Target: protease inhibitor I42 family protein, from Micrococcaceae: MINVVAGEMFTVDFRATPSTGYQWSVTGIPDAVELVENRFVPDGPAADPAPRAGAGGTHTFTFLANHNGRIVLHFELKRVWEETGIDHRDVAVTIG

Starting nanobody, with both chains numbered sequentially as shown: QVQLVESGGGLVQAGGSLRLSCTASGRTSSNLDMAWFRQAPGKEREFLATVNWIGDSTYYMDSVKGRFTISRDKGKNTVYLQMDSLKPEDTAVYYCTAADVGLNKFTYWGQGTQVTVSS

Modelled complex:
């Protein structure tokens, strides 16, 4: 459950391994929100040198909350050239 | 609002090579997955290869794997298709296409460039 105030932005994060071709995507975005950015940040050599392999990182979707309400964001893990995904995630958002 | 322009098509003898280019312009997002399709006369459009924005991962259909190479220069918003060991059955109109990352849909399409491989 994400709680946000109308007019503010919020994010949804996923682990991503781009070398597989599978990418998270959002479908059927409700009118109450707008997808304003998505970006990928690779795992780095921060304080833990073990995580970096060149294959993984964090895919972040950034939304603007336009008006009050309760919505569910639907995310799917699939390859863009394939019709069927391999995973699914729902995220509930309360704006108000 | 993304425009895609292909170039590099033409006539080539079997066994030869061509390099296709596709440049994205307009209200350009650097967050594009890009791909190549082709369509031979009387056939359905066929997916060939893609390069994903996230991680620059590439994928190829078996029919072109080992012969075609997709690559991208993000600084020029350009994707390439290097086609080697061309066969007469590779004759088709080749289309560049792109999808906004996070939406998983090829929304933007080029006009196509003709490739003709003579035996």
């Amino acid at each position: 459950m994400i709680n946000v105030v109308a007019g503010e932005m919020f994010t949804v994060d996923f682990r991503a391994t781009p070398s597989t071709g599978y990418q998270w995507s959002v479908t059927g975005i409700p009118d109450a929100v707008e997808l304003v950015e998505n970006r990928f940040v690779p795992d780095g050599p921060a304080a833990d040198p073990a995580p970096r392999a060149g294959a993984g990182g964090t895919h972040t979707f950034t939304f603007l909350a336009n008006h009050n309400g309760r919505i569910v964001l639907h995310f799917e893990l699939k390859r863009v050239w394939e019709e069927t995904g391999i995973d699914h995630r729902d995220v509930a958002v309360t704006i108000g | 609002q993304v425009q895609l322009v292909e170039s590099g098509g033409g006539l080539v003898q079997a066994g030869g090579s061509l390099r296709l280019s596709c440049t994205a312009s307009g209200r350009t997002s650097s967050n594009l997955d890009m791909a190549w399709f082709r369509q031979a006369p009387g056939k359905e459009r066929e997916f060939l290869a893609t390069v994903n924005w996230i991680g620059d991962s590439t994928y190829y259909m078996d029919s072109v794997k080992g012969r075609f190479t997709i690559s991208r220069d993000k600084g020029k918003n350009t994707v390439y298709l290097q086609m080697d060991s061309l066969k007469p059955e590779d004759t088709a109109v080749y289309y560049c296409t792109a999808a906004d990352v996070g939406l998983n849909k090829f929304t933007y399409w080029g006009q196509g460039t003709q490739v003709t491989v003579s035996s």

The structures here are computed models, and the binding effects described, plausible as they may be, are likewise predictions and not measurements.

## Mutant 1: Asn52 to Val

The first change replaces the nanobody's Asn52, in CDR2, with Val. It ranks level with the starting design, so the start remains the best design so far. Asn52 makes only light contact with the target's Pro18 and Gln23. Val52 packs against Ser19 and Trp81 instead, which looks like a firmer hold, yet the prediction doesn't reward it. The contacts alone don't say why. One possibility is that this short side chain covers too little extra surface to matter.

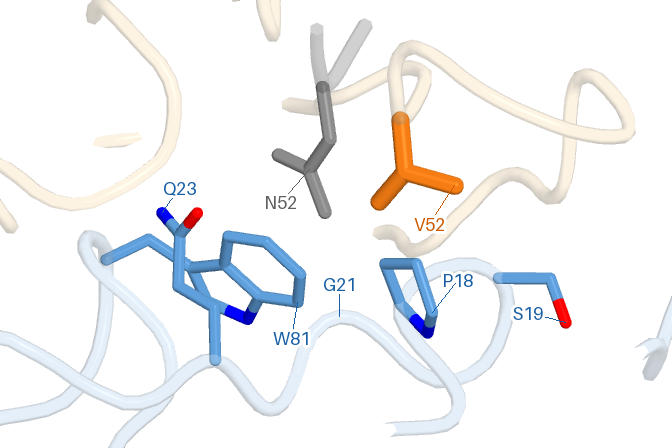
Close-up of Asn52 to Val, with the old side chain in gray, the new one in orange and target residues Pro18, Ser19, Gly21, Gln23 and Trp81 in blue. Here and below, any dashes link polar atoms that lie close in one sampled model; some don't hold up in repeat predictions, and the text doesn't count them.

## Mutant 2: Asn52 to Met

The same CDR2 position now changes from Asn to Met. This mutant ranks far better than the starting design and becomes the best design so far, so Met52 is carried forward. Where Asn52 only grazes Pro18 and Gln23, Met52 packs against the target's Gly21 and Gln23. Met is longer and more flexible than Val, and mostly nonpolar, so it probably covers this patch more fully than either Asn or Val can.

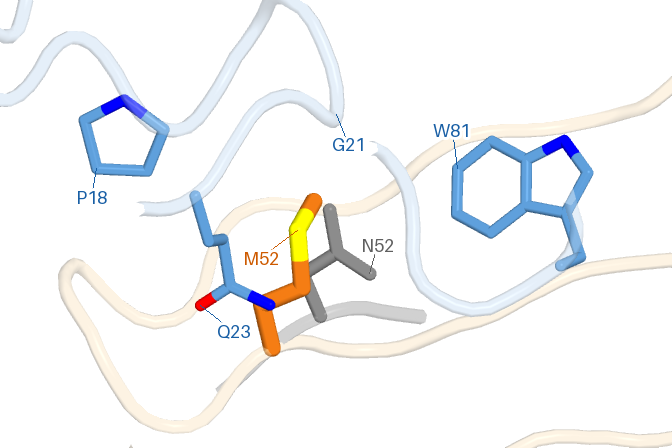
Close-up of Asn52 to Met, with target residues Pro18, Gly21, Gln23 and Trp81.

## Mutant 3: Met52 to Thr, Ser57 to His, Phe106 to Leu

Three binder residues change together: Met52 and Ser57 in CDR2, and Phe106 in CDR3. The mutant scores far below the best design so far, which stays in place. Beforehand, Met52 packs on the target's Gly21 and Gln23, Ser57 on Pro18, and Phe106 on Val80 and Trp81. Afterward, the model offers no placement reliable enough to read new contacts from. Thr52 is shorter and more polar than Met, which may contribute, but nothing here separates the three changes.

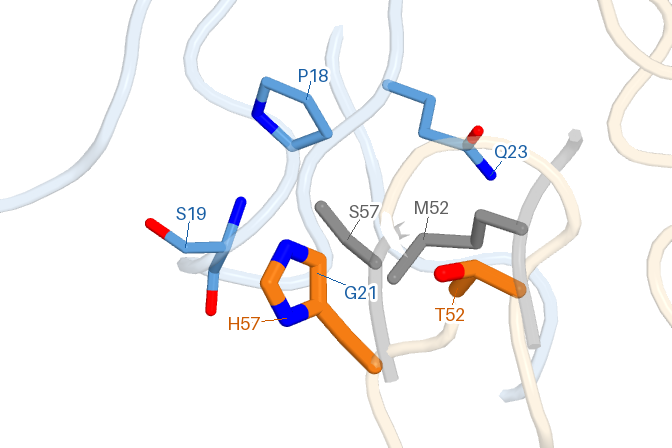
Close-up of Ser57 to His and Met52 to Thr, with target residues Pro18, Ser19, Gly21 and Gln23.

## Mutant 4: Asp33 to Asn, Thr58 to Pro, Gly102 to Leu

This mutant combines a change in CDR1 (Asp33 to Asn), one in CDR2 (Thr58 to Pro) and one in CDR3 (Gly102 to Leu). It ranks worse than the best design so far and is set aside. Asn33 keeps the hydrogen bond to the target's Gln23, and residue 58 touches Ser19 lightly either way. The larger shift is in CDR3. Gly102 shares a backbone-to-backbone hydrogen bond with Val26; Leu102 loses it and packs on Leu35. The neighboring Val101 also gives up its backbone hydrogen bond to Asn38 and its packing there. New contacts appear from Tyr59 to Gly21 and from the backbone of Asn104 to Lys78. Leu's bulk may disturb the CDR3 backbone, though the other two changes could share the cost.

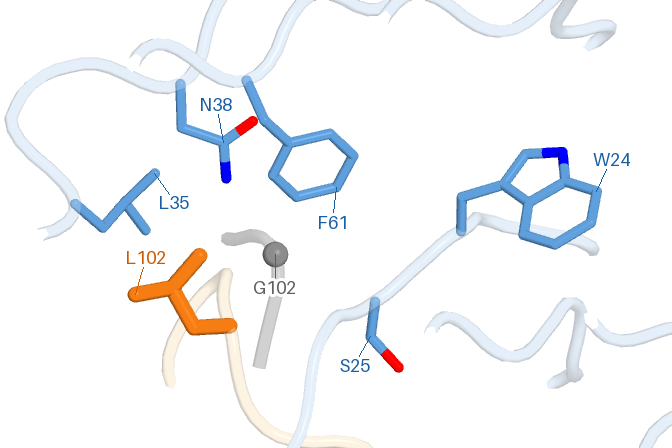
Close-up of Gly102 to Leu, with target residues Trp24, Ser25, Leu35, Asn38 and Phe61.

## Mutant 5: Asn31 to Lys

In CDR1, Asn31 becomes Lys. The mutant is predicted to impair binding relative to the best design so far, which is kept. Asn31 has only a light contact with the target's Asn38, while the Lys side chain forms a hydrogen bond to that residue's backbone. The backbone of Asn104 also picks up a hydrogen bond to Lys78. Against these gains, Met52 no longer packs on Gly21, and Trp53 no longer packs on Asn38. Losing that packing may cost more than the new polar contacts return.

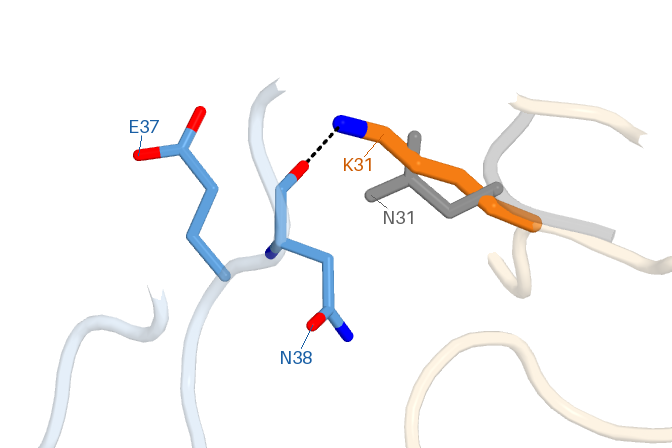
Close-up of Asn31 to Lys, with target residues Glu37 and Asn38.

## Mutant 6: Ser57 to Thr

Ser57, in CDR2, becomes Thr. There is little to choose between this mutant and the best design so far, and the latter stays. Ser57 packs on the target's Pro18; Thr57 does the same and reaches Ser19 too, while Ile54 adds packing on Gln23. Thr is simply Ser with one more methyl group, so a small effect is unsurprising.

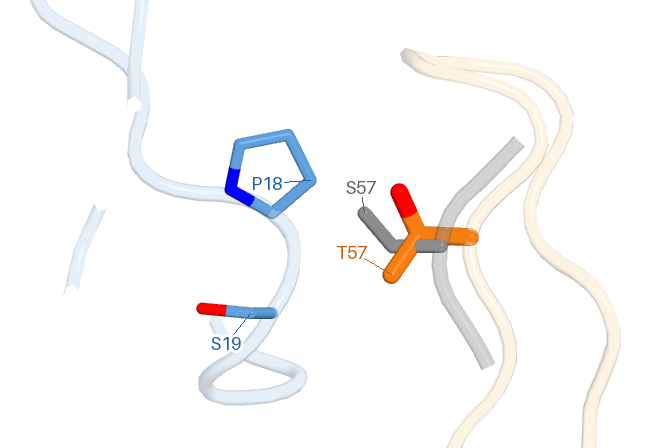
Close-up of Ser57 to Thr, with target residues Pro18 and Ser19.

## Mutant 7: Asp33 to Asn

Here the CDR1 change from Asp33 to Asn is tried alone. It comes out behind in the prediction, and Asp33 stays. The hydrogen bond to the target's Gln23 survives. Ile54 even adds packing on Gln23, and the Tyr59 side chain gains hydrogen bonds to the backbones of Pro18 and Ser19, though it stops packing on Arg79. A tally of contacts therefore doesn't explain the result. What Asn certainly lacks is Asp's negative charge, which may be useful here.

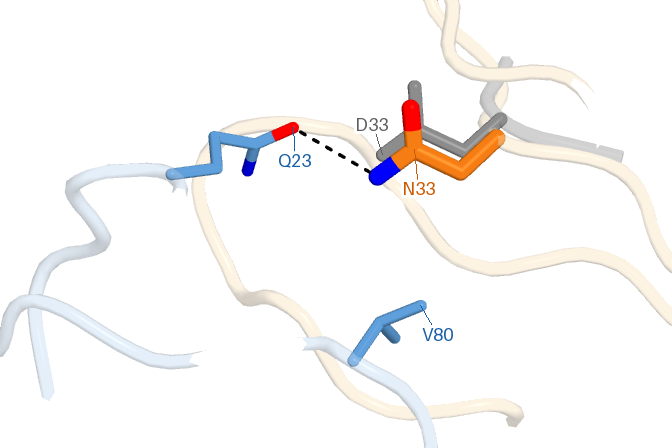
Close-up of Asp33 to Asn, with target residues Gln23 and Val80.

## Mutant 8: Thr50 to Glu, Tyr59 to Leu, Phe106 to Met

These three changes all fall on residues that pack against the target's Trp81: Thr50 and Tyr59 in CDR2, and Phe106 in CDR3. The mutant is far inferior by the score, so the best design so far is unchanged. Tyr59 also packs on Arg79 beforehand, and Phe106 on Val80. With all three replaced, the predicted placement is too uncertain to give new contacts. Glu brings a charge to a spot beside an aromatic ring, a plausible source of trouble, but the separate contributions can't be told apart.

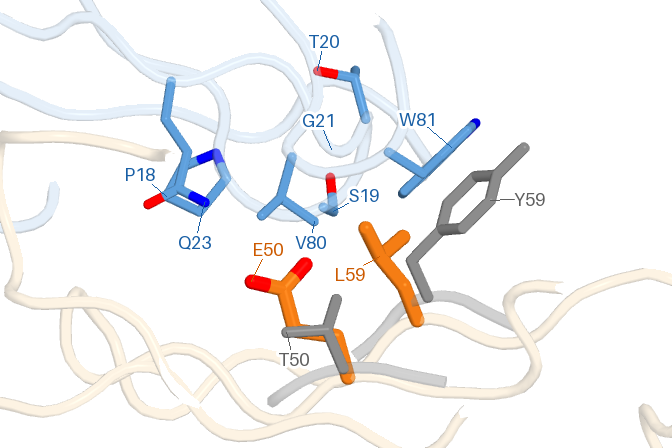
Close-up of Tyr59 to Leu and Thr50 to Glu, with target residues Pro18, Ser19, Thr20, Gly21, Gln23, Val80 and Trp81.

## Mutant 9: Ile54 to Lys, Ala99 to Gly, Leu103 to Phe

One CDR2 change, Ile54 to Lys, joins two in CDR3, Ala99 to Gly and Leu103 to Phe. Together they rank far worse than the best design so far, and none is kept. Ile54 packs on the target's Pro18, Phe40 and His59. Ala99 lightly touches Val80, and Leu103 lightly touches Ser25, Val26, Ile29 and Leu35. The mutant has no dependable predicted pose, so its own contacts can't be described. Putting a charged Lys where a nonpolar Ile packs is a likely penalty, but not one this mutant isolates.

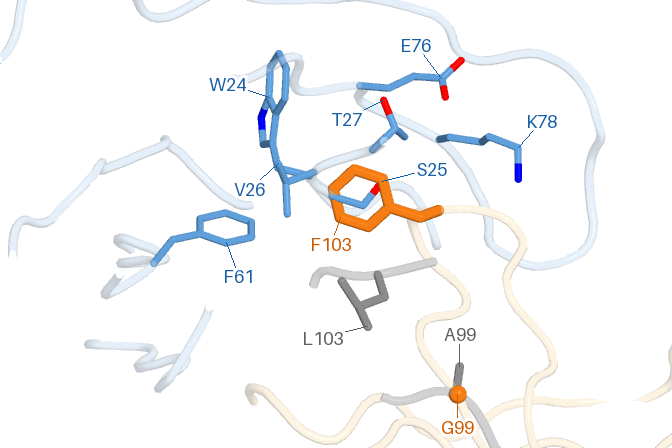
Close-up of Leu103 to Phe and Ala99 to Gly, with the mutant laid onto the earlier design's pose and target residues Trp24, Ser25, Val26, Thr27, Phe61, Glu76 and Lys78.

## Mutant 10: Val101 to Phe

Val101, in CDR3, becomes Phe. The mutant scores below the best design so far, and Val101 remains. Val101 packs on the target's Asn38 and forms a hydrogen bond to it through its own backbone. Phe101 loses both contacts and packs on Leu35 and Val36 instead, while Met52 lets go of Gln23. The larger aromatic side chain finds nonpolar partners, but probably can't fit without giving up the contacts at Asn38.

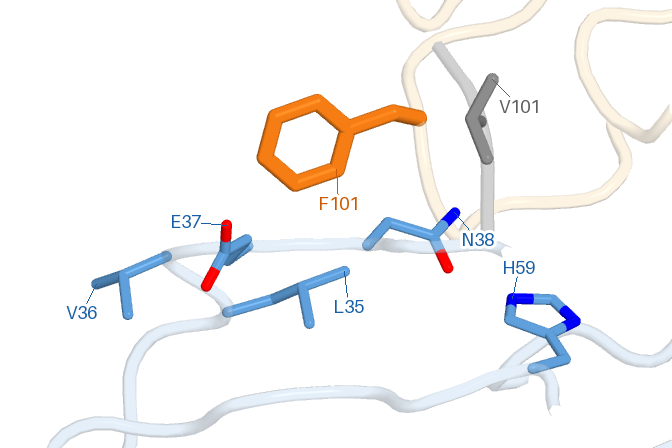
Close-up of Val101 to Phe, with target residues Leu35, Val36, Glu37, Asn38 and His59.

## Mutant 11: Asp33 to Arg

Asp33 in CDR1 now becomes Arg, which reverses its charge. The mutant ranks worse, and the best design so far keeps its Asp. On contacts alone, Arg33 looks busy: it keeps a hydrogen bond to the target's Gln23, adds one to the backbone of Pro18 and packs on Trp81. Asn31 gains a hydrogen bond to the backbone of Asn38, Ile54 packs on Pro42, and Ser57 packs on Ser19. In exchange, Met52 loses Gly21, Trp53 loses Asn38 and Ile54 loses Pro18. As with Asn33, the negative charge is gone, which again suggests that it helps.

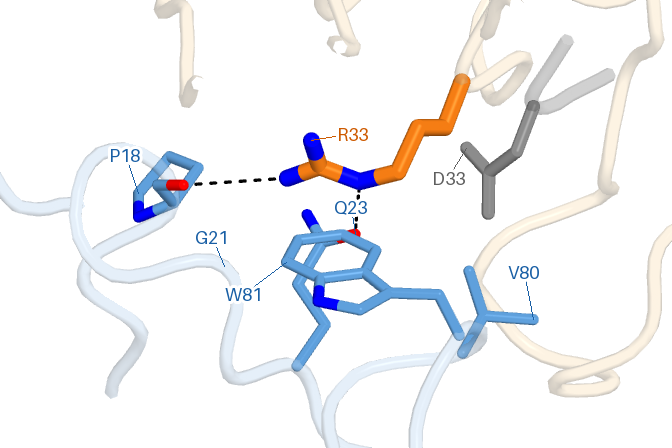
Close-up of Asp33 to Arg, with target residues Pro18, Gly21, Gln23, Val80 and Trp81.

## Mutant 12: Thr50 to Ser

In CDR2, Thr50 becomes Ser. This small trim is predicted to impair binding, so Thr50 stays in the best design so far. Both residues pack on the target's Trp81, but Met52 shifts as well, leaving Gly21 to pack on Trp81. Ser lacks Thr's methyl group and so offers less nonpolar surface to the Trp ring, which may account for the drop.

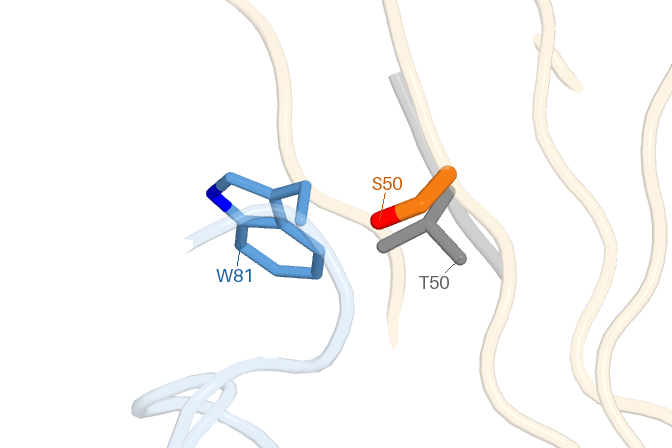
Close-up of Thr50 to Ser, with target residue Trp81.

## Mutant 13: Ser29 to Ala, Ser57 to Ala, Phe106 to Leu

This mutant changes Ser29 in CDR1, Ser57 in CDR2 and Phe106 in CDR3. It comes out ahead in the prediction and becomes the best design so far, with all three changes carried forward. Residue 29 has no lasting contact with the target before or after. Residue 57 packs on Pro18 as either Ser or Ala. Phe106 packs on Val80 and Trp81, whereas Leu106 holds only Val80. Nearby, Asn104 gains a side-chain hydrogen bond to the backbone of Gln23 and a backbone hydrogen bond to Lys78. Those gains may help, but the contacts don't show which of the three changes matters.

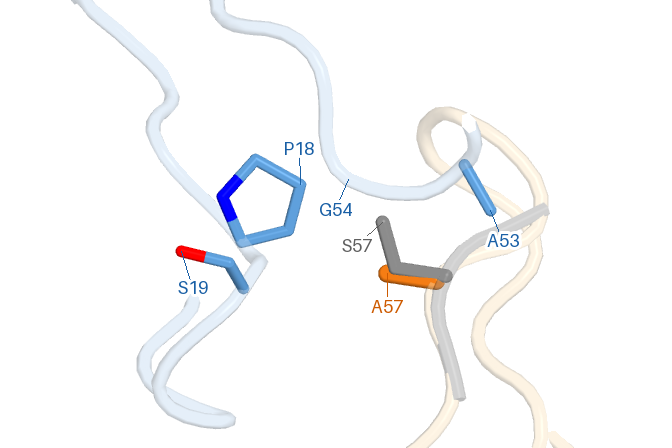
Close-up of Ser57 to Ala, with target residues Pro18, Ser19, Ala53 and Gly54.

## Mutant 14: Gly102 to Ser

Gly102, in CDR3, becomes Ser. The mutant ranks far worse than the best design so far, and Gly102 is retained. Gly102 pairs backbone to backbone with the target's Val26. Ser102 loses that hydrogen bond and only skims Ser25, Val26 and Leu35. Val101 also loses its backbone hydrogen bond to Asn38 and its packing there, and Met52 no longer packs on Gln23. Leu106 does gain packing on Trp81. Even a small side chain may be too much at this position.

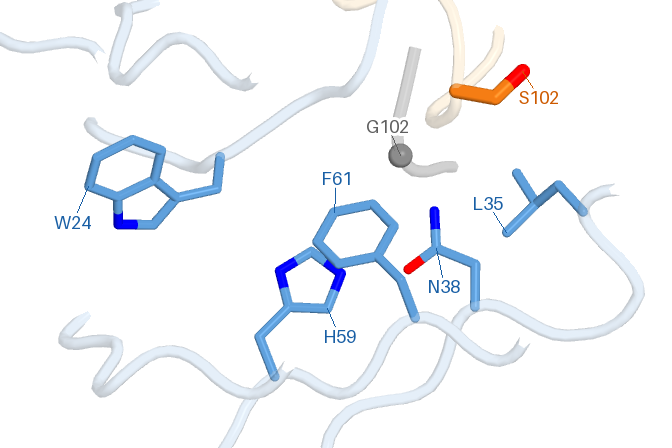
Close-up of Gly102 to Ser, with target residues Trp24, Leu35, Asn38, His59 and Phe61.

## Mutant 15: Leu103 to Asp

The next CDR3 residue, Leu103, becomes Asp. By the score this mutant is far inferior, and Leu103 stays. Leu103 lies lightly against the target's Ser25, Val26, Ile29 and Leu35. Asp103 instead forms a side-chain hydrogen bond to the backbone of Gly28. Other gains follow: Asn31 bonds to Asn38, Ile54 packs on Gln23, and Val101 pairs backbone to backbone with Val26. But Val101 loses its hydrogen bond to Asn38 and its packing there, and Tyr59 loses its hydrogen bond to Arg79. A negative charge probably sits poorly near so many nonpolar side chains.

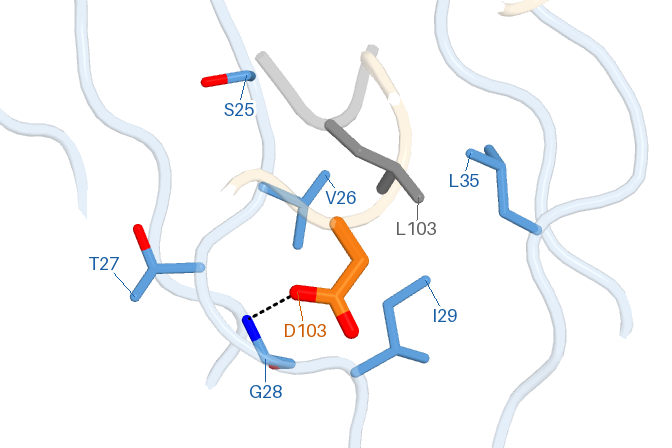
Close-up of Leu103 to Asp, with target residues Ser25, Val26, Thr27, Gly28, Ile29 and Leu35.

## Mutant 16: Asn104 to Gly

Asn104, also in CDR3, loses its whole side chain in a change to Gly. The mutant is predicted to improve binding and becomes the best design so far, with Gly104 carried forward. On paper, much is given up. The Asn side chain has hydrogen bonds to the backbones of the target's Gln23, Lys78 and Val80, and packs on Ser25 and Val80. Gly104 keeps only the backbone hydrogen bond to Lys78, while Leu106 gains packing on Trp81. The contact list doesn't explain the improvement, though that new packing may be part of it.

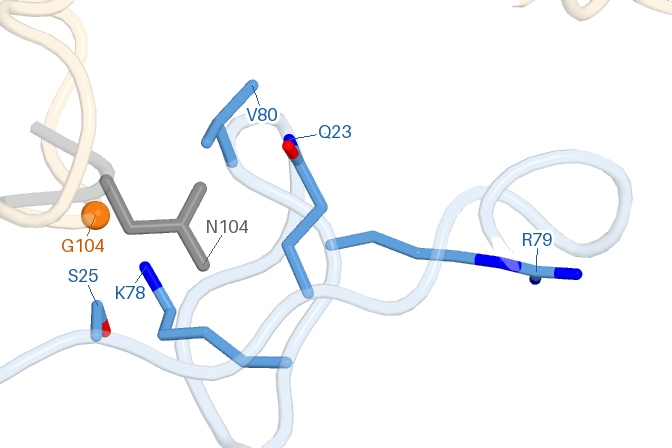
Close-up of Asn104 to Gly, with target residues Gln23, Ser25, Lys78, Arg79 and Val80.

## Mutant 17: Asp33 to Asn, Gly102 to Ser, Leu103 to Asp

Three changes seen before now meet in one mutant, built on the Gly104 design. It scores far below the best design so far, which stands. Asn33 keeps its hydrogen bond to the target's Gln23, and here Ser102 keeps the backbone pairing with Val26. Asp103 merely brushes Ser25 and Val80, away from the nonpolar neighbors Leu103 has. Ile54 gains packing on Gln23, but Val101 loses its backbone hydrogen bond to Asn38. Keeping the Val26 pairing is evidently not enough, and Asp103's charge is one likely reason among several.

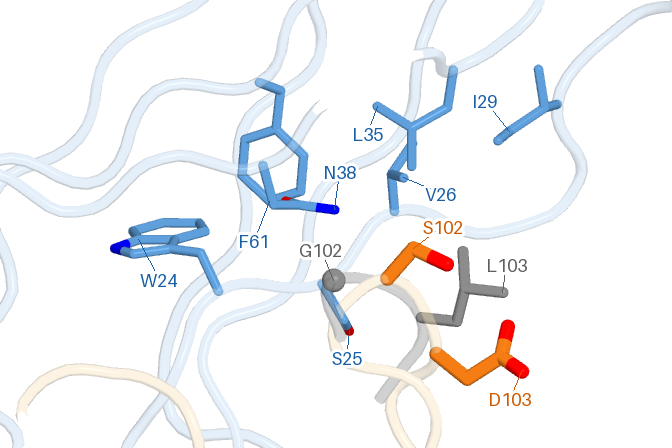
Close-up of Gly102 to Ser and Leu103 to Asp, with target residues Trp24, Ser25, Val26, Ile29, Leu35, Asn38 and Phe61.

## Mutant 18: Asp100 to Gly, Gly102 to Ser, Gly104 to Asn

All three changes lie in CDR3, and the last restores the earlier Asn104. The mutant ranks far worse, so the best design so far is untouched. Residue 100 has no steady contact with the target either way. Ser102 loses the pairing with Val26 and only grazes Val26 and Leu35. Asn104 bonds to Glu76, packs on Lys78 and keeps its backbone hydrogen bond to Lys78. Ile54 gains Gln23 as Met52 loses it, and Val101 loses its backbone bond to Asn38. The lost backbone bonds may outweigh the gains at Asn104, but the changes can't be separated.

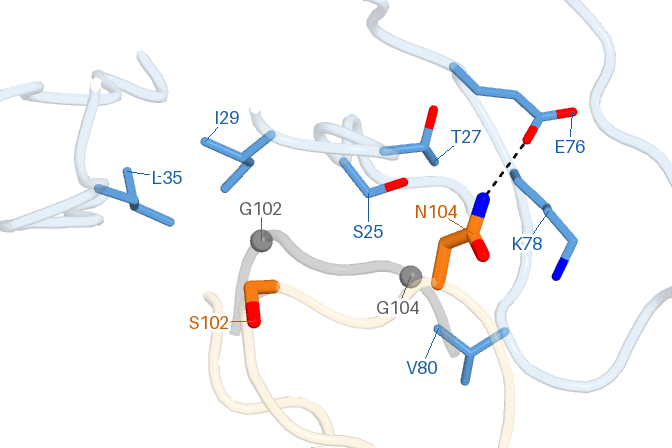
Close-up of Gly104 to Asn and Gly102 to Ser, with target residues Ser25, Thr27, Ile29, Leu35, Glu76, Lys78 and Val80.

## Mutant 19: Trp53 to Pro, Gly102 to Ser, Leu103 to Asp

Trp53 in CDR2 becomes Pro, alongside Ser102 and Asp103 in CDR3. The mutant is predicted to impair binding severely, and the best design so far holds its place. Trp53 packs on the target's Asn38 and Arg39, while Pro53 just touches Gln23. Ser102 loses the backbone pairing and skims Val26, Thr27 and Ile29; Asp103 skims Thr27. Val101 loses its backbone hydrogen bond to Asn38, and Ala99 gains packing on Val80. Pro is much smaller than Trp and not aromatic, which may add to the damage.

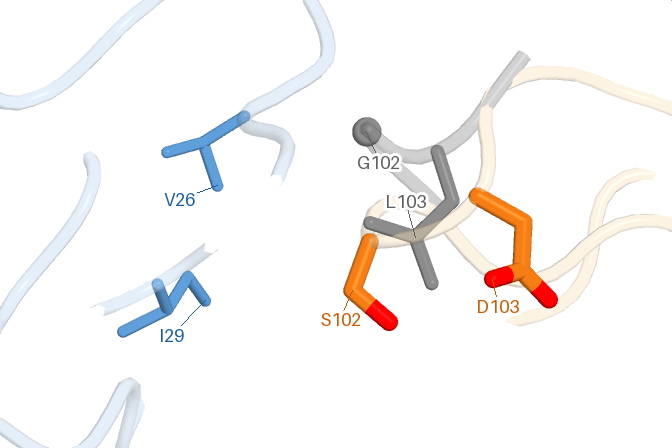
Close-up of Gly102 to Ser and Leu103 to Asp, with the old binder laid onto the new pose and target residues Val26 and Ile29.

## The overall best

The overall best is the Asn104 to Gly mutant, which ranks far better than the starting design. It differs from the start by Ser29 to Ala, Asn52 to Met, Ser57 to Ala, Asn104 to Gly and Phe106 to Leu.

Final nanobody: QVQLVESGGGLVQAGGSLRLSCTASGRTASNLDMAWFRQAPGKEREFLATVMWIGDATYYMDSVKGRFTISRDKGKNTVYLQMDSLKPEDTAVYYCTAADVGLGKLTYWGQGTQVTVSS

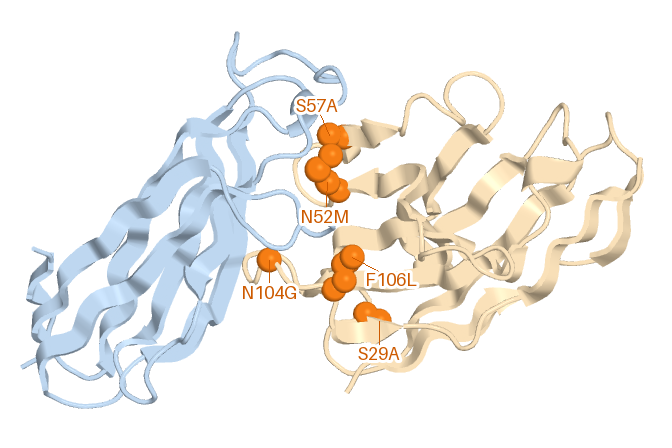
The whole final complex, with the target in pale blue, the binder in pale orange and the side chains that differ from the start as orange spheres.

## What this target wants from a binder

The predictions favor a nonpolar CDR2 surface. Position 52 carries the clearest gain: a long, flexible Met over Gly21 and Gln23 outranks both Asn and Val. Thr50 against Trp81 is preferred to Ser. Ile54, Trp53 and Tyr59 supply further packing, but they change only in combinations, so their individual worth is unproven. Position 57 tolerates Ser or Thr equally, and Ala is acceptable as part of a better-ranked combination.

In CDR1, the predictions favor Asp33: both Asn and Arg keep the hydrogen bond to Gln23, yet rank worse. Lys31 also ranks worse, despite its new hydrogen bond.

In CDR3, Gly102 beside Val26 and nonpolar Leu103 look most sensitive, since Ser102 and Asp103 each rank far worse alone. Val101 is preferred to Phe, perhaps because it keeps its hold on Asn38. Gly104 outranks Asn despite making fewer contacts. Leu106 belongs to one better combination and one much worse one, so its own effect remains open.

What to avoid, then, is bulk at 101, any side chain tried at 102, and negative charge at 103. New hydrogen bonds also deserve caution: several mutants here gain them and still rank worse.